# Mutations in a minibinder for the DisA DAC domain

The target is the DAC domain of the DNA integrity scanning protein DisA from Acetivibrio thermocellus.

Target sequence: DDEIIEVLRMMAPGTSLREGLDNILLARTGALIVIGDSEKVLSLVDGGFYINKDYTPAHIYELAKMDGAIILSKDLKKILYANALLVPDTSIPTAETGTRHKTADRVAKQTGEVVVSISQRRNIITIYMGSRKYILRET

Starting binder sequence: RIVYVIKGADTFEEVLAGIGRLLKKRIEQLEGEIEELDEIARRHLKEAKKAYKKVDKILRSRKPKPSKELIRLLKIVARNLKEADDRLRRRRAQ

Backbone model:
């Protein structure tokens, strides 16, 4: 309960993270964002750029235009990786139908980190945490 | 696993330029390994080089601002190099 509330608070309307996610949603570029760079997450990375620069809504908006995932520090102060290809265990079951959403679901289940997927065509932001899934809509 | 590390960049514009330089370096590395690339990988390398010429032109401009076009081109270069790398790794694993 407290863990879910904390995750939803970091993405509440008006937060810096939510501003970045909303910008990506409106741009219709889609995105795959992992919050946390645990060893479990890093073991799934095959390629990309380690940049380690300050997070801003404008920066993740621009980096989302590149394929792959963006990996943020857990405290949300840094963009650590961009264009990171995440290769989760495909034997992990998922009910999702799109490749981005399947990857997000599997990575969240495999690593325990919070994973955010933004649809290219729909007006939704989906949050995966372990086996849990939450859908955020436009404010 | 190949992760490009950006160093010495203070601004977002410098981060994008750093990405460009690392992609150029990877292009040069793959060119040096061209005999190990299969035909499809060589096509990907050719496409990456073509897109990189446009990146290079933007980066040499005296009006160096991050732009939709620069990011689009960097995406094309990175995607094609990734495809070439994947094929090279699979061939080496055989």

Every structure and outcome here is a computed prediction, not a measurement.

## Round 1: Arginine in place of Lys75, glutamate in place of Asp86

Q: Binder Lys75 touches target Met66 and pairs with Asp67, while binder Asp86 sits near the like-charged target Asp46. Should arginine at 75 with glutamate at 86 be avoided?

A: Not necessarily; predicted binding is about the same, and the starting design stays. Arg75 keeps the salt bridge, and Glu86 makes no lasting contact.

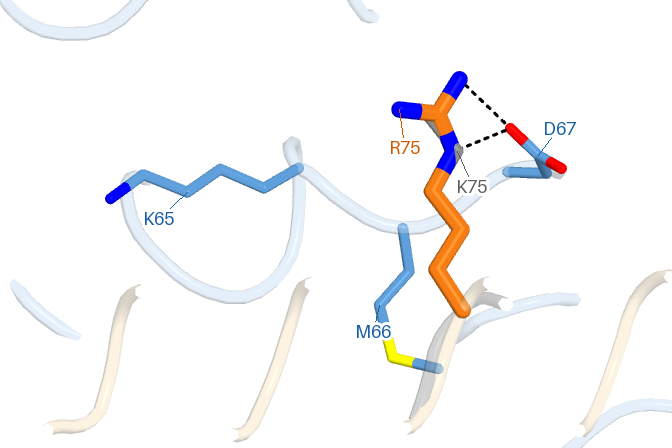
Arginine in place of Lys75 near target Met66 and Asp67, with the old side chain gray, the new one orange and target residues blue. Dashes in these pictures mark polar contacts in a single prediction; the text goes by what most predictions agree on, which may be fewer bonds.

## Round 2: Glycine in place of Arg1, isoleucine in place of Val5, proline in place of Lys68

Q: Binder Arg1 hydrogen-bonds to the target backbone at Ser43 and Val45, Val5 rests on target Tyr50, and Lys68 grazes target Lys65. How do glycine, isoleucine and proline, respectively, alter recognition?

A: Predicted recognition improves greatly, and all three are carried forward. The Gly1 backbone bonds to target Asp46, while Ile5 and Pro68 keep their predecessors' partners. No single mutation can take the credit.

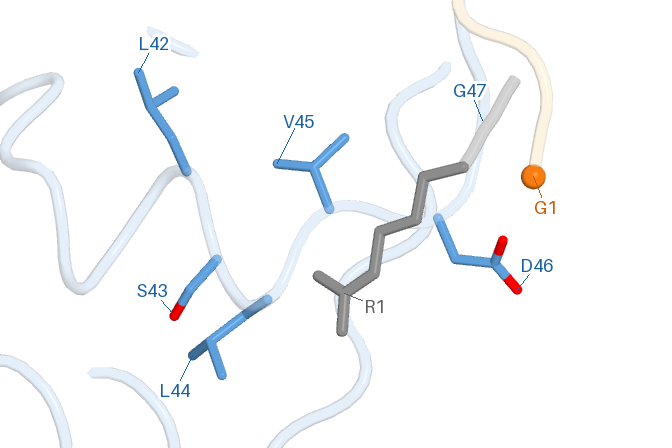
Glycine in place of Arg1, near target Ser43, Val45 and Asp46.

## Round 3: Asparagine in place of Lys82

Q: Lys82, in the binder's third helix, forms a salt bridge with target Asp46 and leans on Leu85. What is the net effect of asparagine here?

A: A large net loss in predicted binding, so lysine stays. Asn82 has no stable partner, probably because it is too short to reach these target loops.

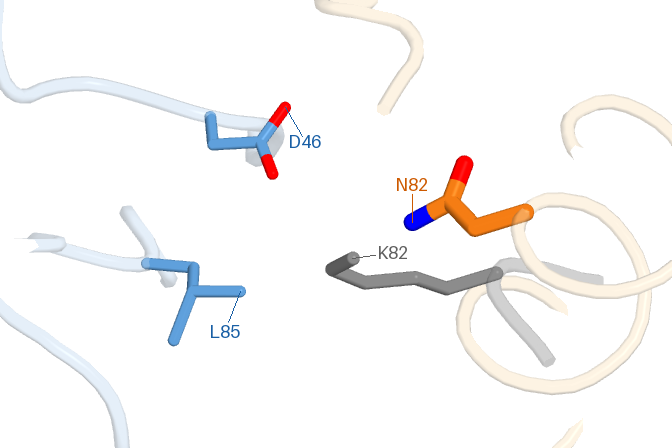
Asparagine in place of Lys82, with target Asp46 and Leu85.

## Round 4: Glutamate in place of Asp10, methionine in place of Ile19

Q: The backbone of binder Asp10 bonds to target Lys53, and Ile19, in the first helix, touches target Phe49. Would one anticipate weaker binding with glutamate at 10 and methionine at 19?

A: No; far better binding is predicted, and this becomes the best design so far. Glu10 keeps the backbone bond, while Met19 reaches both Phe49 and Met66 of the target. Its long, flexible side chain may suit this hydrophobic patch, though this round cannot separate the mutations.

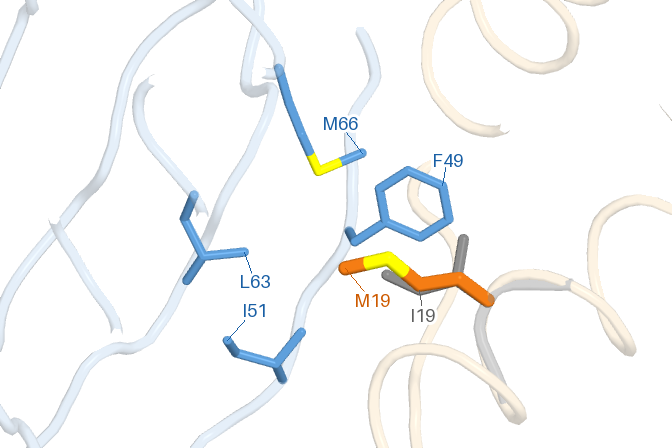
Methionine in place of Ile19, among target Phe49, Ile51, Leu63 and Met66.

## Round 5: Tyrosines in place of Ile6 and Ile71, lysine in place of Arg79

Q: Binder Ile6 bonds to the backbone of target Tyr50 and touches Ile51. Binder Ile71 lies against target Glu62 and Lys65, and Arg79 pairs with target Asp67. Should tyrosines at 6 and 71 with lysine at 79 be avoided?

A: Yes, predicted binding drops sharply, and the set is discarded. The binder can no longer be placed reliably on the target. The rings may crowd the interface, but there are no dependable contacts to confirm it.

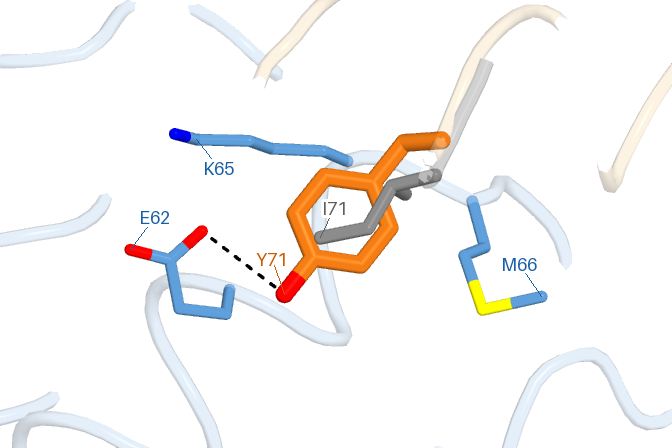
Tyrosine in place of Ile71, with target Glu62, Lys65 and Met66.

## Round 6: Leucine in place of Tyr4

Q: Binder Tyr4 pairs its backbone with target Gly48 and Tyr50 and lies against Phe49. How does leucine alter recognition?

A: Predicted recognition worsens, so tyrosine stays. Leu4 keeps the same partners, although the binder's third helix loses some packing. An aromatic ring may fit target Phe49 better than a branched side chain.

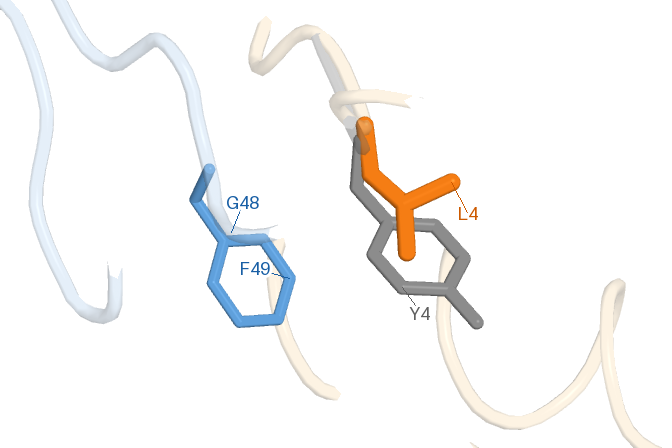
Leucine in place of Tyr4, beside target Gly48 and Phe49.

## Round 7: Aspartate in place of Glu10

Q: Glu10, in a binder loop, bonds through its backbone to target Lys53. What is the net effect of returning to aspartate?

A: Essentially none is predicted, and glutamate stays. Asp10 makes the same backbone bond. Since undoing this mutation costs so little, Met19 appears responsible for the gain in round 4.

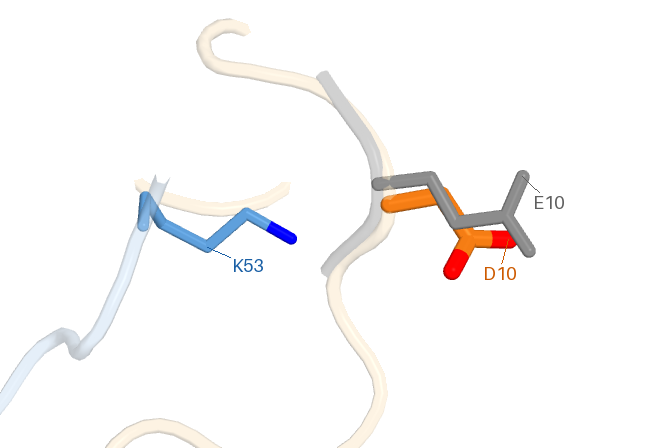
Aspartate in place of Glu10, beside target Lys53.

## Round 8: Tyrosine in place of Arg79

Q: Arg79, in the binder's third helix, forms a salt bridge with target Asp67. Would one expect the tyrosine variant to bind less well than the best design so far?

A: No, comparable binding is predicted, and arginine stays. Tyr79 has no lasting target contact, which suggests that this salt bridge contributes little.

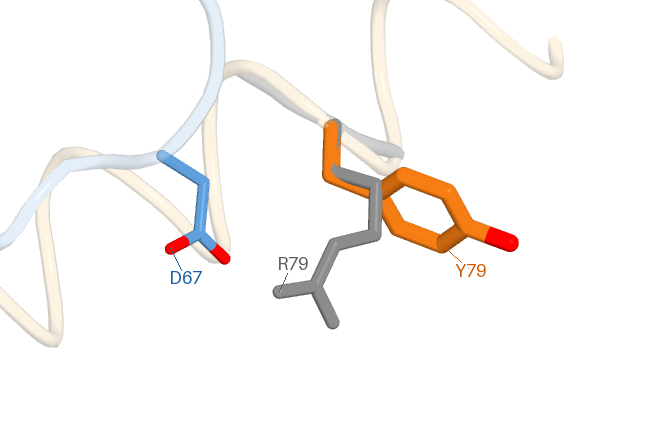
Tyrosine in place of Arg79, with target Asp67.

## Round 9: Asparagine in place of Ile2

Q: Ile2, near the binder's amino terminus, only brushes target Gly47 and Gly48. Should asparagine be avoided?

A: Not necessarily; it is predicted to be neutral, and isoleucine stays. Asn2 pairs its backbone with target Gly47 while binder Gly1 loses its bond to target Asp46, perhaps an even trade.

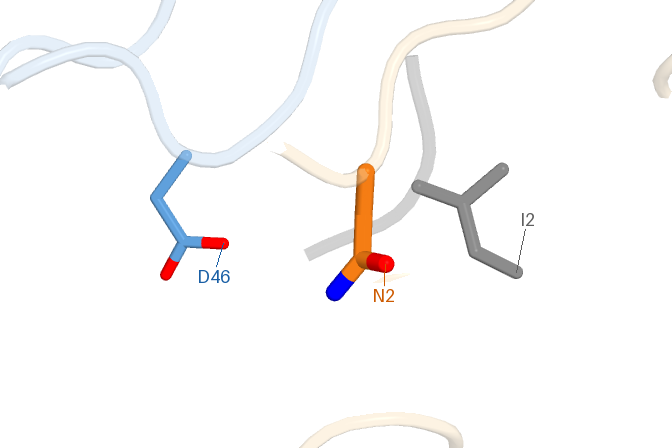
Asparagine in place of Ile2, near target Asp46.

## Round 10: Arginine in place of Lys82

Q: Binder Lys82 lies against target Asp46 and Leu85, forming a salt bridge with the former. How does arginine alter recognition?

A: Predicted recognition improves, and arginine is carried forward. Arg82 gives up the salt bridge, but keeps target Leu85 and hydrogen-bonds to the backbone of Asn83. Its longer reach and hydrogen-donating guanidinium group probably suit this loop. Binder Ile2 also gains a backbone bond with target Gly48.

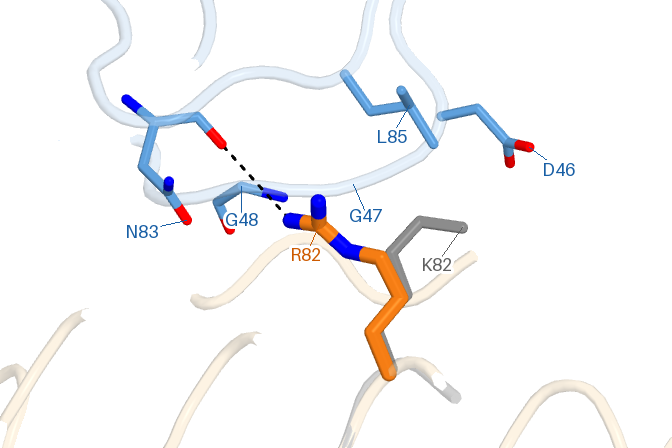
Arginine in place of Lys82, near target Asp46, Asn83 and Leu85.

## Round 11: Glutamate in place of Asp86

Q: Asp86, in the binder's third helix, now has no regular contact with the target. What is the net effect of glutamate?

A: No appreciable effect is predicted, and aspartate stays. Glu86 also stays clear of the target, which likely explains the tolerance.

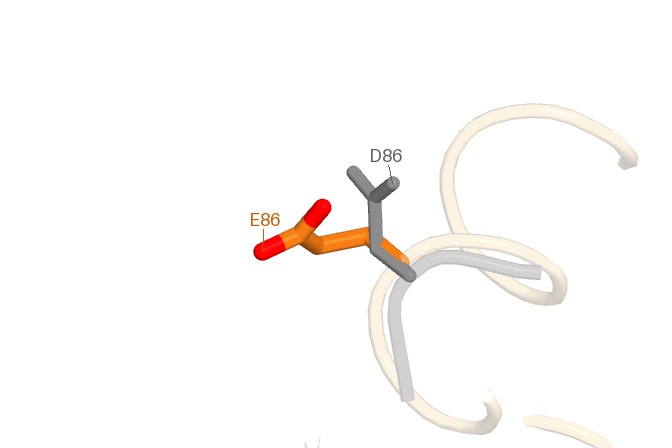
Glutamate in place of Asp86, with no target residue near enough to draw.

## Round 12: Isoleucine in place of Leu23, tyrosine in place of Ala78

Q: Binder Leu23 and Ala78 meet target Phe49 from the first and third helices. Would one anticipate weaker binding with isoleucine at 23 and tyrosine at 78?

A: Yes, far weaker binding is predicted, and neither is kept. Both still touch Phe49, and Tyr78 also meets target Asn83 and bonds to the Gly48 backbone. However, binder Ile2, Val15 and Ile71 lose contacts. The large ring may wedge the surfaces apart, though Ile23 could share the blame.

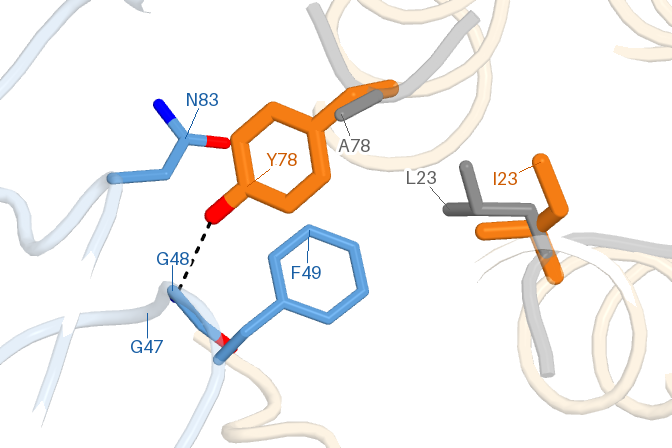
Tyrosine in place of Ala78 and isoleucine in place of Leu23, near target Gly48, Phe49 and Asn83.

## Round 13: Leucine in place of Tyr4, alongside Arg82

Q: Binder Tyr4 still touches target Phe49 and pairs with the Gly48 and Tyr50 backbone. Should leucine be avoided now that the binder carries Arg82?

A: Yes, predicted binding drops again, and tyrosine stays. Leu4 keeps those partners, but binder Ala78 loses target Phe49 and Ile2 loses its backbone bond. The repeated result supports a preference for the ring.

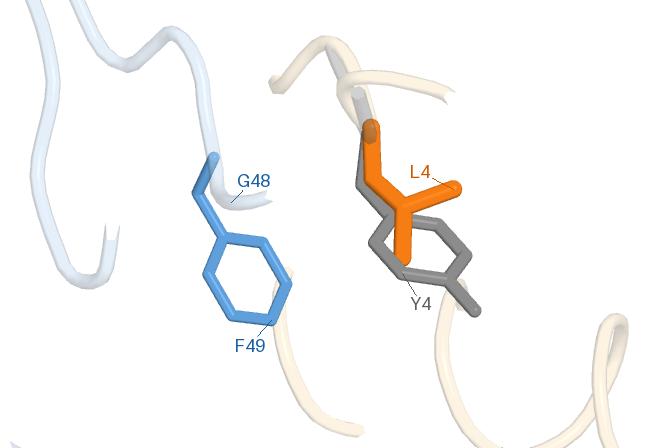
Leucine in place of Tyr4, with target Gly48 and Phe49.

## Round 14: Serine in place of Ile2, leucine in place of Phe12, asparagine in place of Arg82

Q: Binder Ile2 pairs with target Gly48, Phe12 covers His59, Glu62 and Leu63 on a target helix, and Arg82 engages target Asn83 and Leu85. How do serine, leucine and asparagine, respectively, alter recognition?

A: Predicted recognition worsens, and none is kept. Ser2 preserves the backbone bond, Leu12 loses target His59, and Asn82 merely skims target Gly47. Round 3 makes Asn82 a suspect, but the smaller Leu12 may contribute.

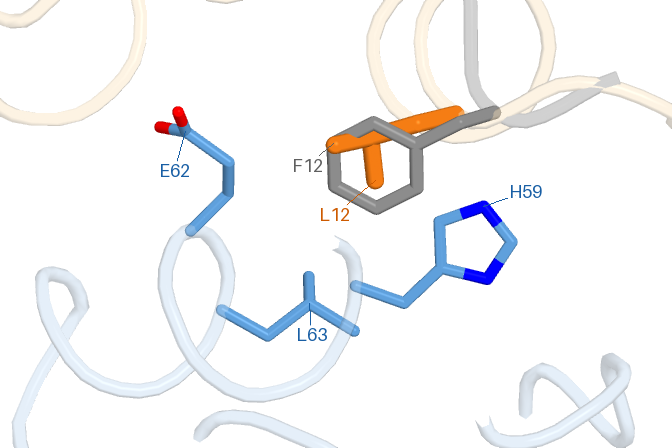
Leucine in place of Phe12, with target His59, Glu62 and Leu63.

## Round 15: Arginine in place of Gly1, aspartates in place of Glu10 and Glu14

Q: The backbones of binder Gly1 and Glu10 bond to target Asp46 and Lys53, respectively, while binder Glu14 has no lasting target partner. What is the net effect of arginine at 1 with aspartates at 10 and 14?

A: A net loss is predicted, so none is kept. Arg1 gains a salt bridge with target Asp46 and touches Leu85, which binder Arg82 releases. The arginines may compete for this spot, or Asp14 may weaken the first helix; neither effect is isolated.

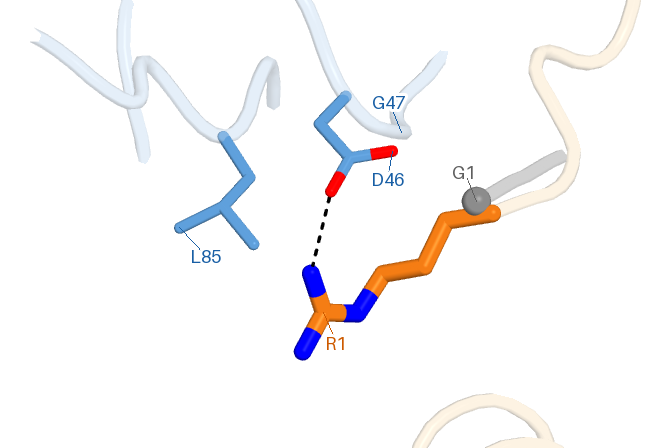
Arginine in place of Gly1, near target Asp46, Gly47 and Leu85.

## The final design and what the target wants

The best design overall comes from round 10 and is predicted to bind far better than the start. It carries Gly1, Ile5, Glu10, Met19, Pro68 and Arg82.

Final binder sequence: GIVYIIKGAETFEEVLAGMGRLLKKRIEQLEGEIEELDEIARRHLKEAKKAYKKVDKILRSRKPKPSPELIRLLKIVARNLREADDRLRRRRAQ

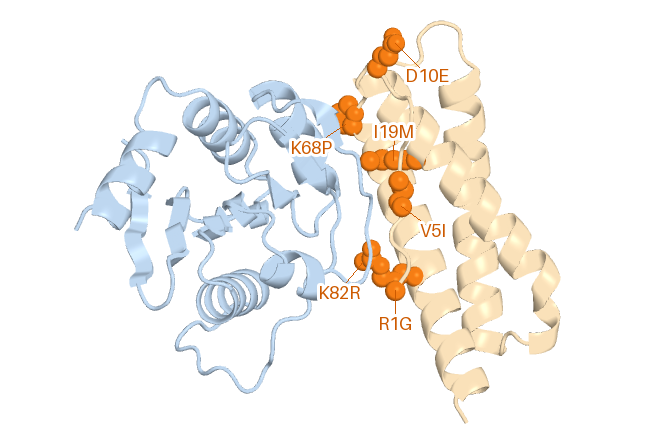
The whole final complex, with the target pale blue, the binder pale orange and side chains that differ from the start as orange spheres.

The predictions favor a binder whose residues 2, 4 and 6 pair backbone to backbone with target Gly48 and Tyr50. Around target Phe49, they favor a hydrophobic cluster of binder Tyr4, Met19, Leu23 and Ala78, with tyrosine preferred to leucine at 4 and methionine, which also reaches target Met66, preferred to isoleucine at 19. At binder position 82 they favor a long, positively charged side chain, especially arginine, reaching target Asn83 and Leu85.

Binder Phe12, Ile71 and Lys75 cover the target helix in the model, though none is varied alone. Likewise, Gly1, Ile5 and Pro68 are supported only as a group. Binder positions 2, 10, 79 and 86 tolerate the single mutations tried.

The predictions argue against leucine at 4, asparagine at 82, and the combinations that put bulky tyrosines at 6 and 71 or at 78. They also caution against trusting an added salt bridge or hydrogen bond when established packing is lost along with it.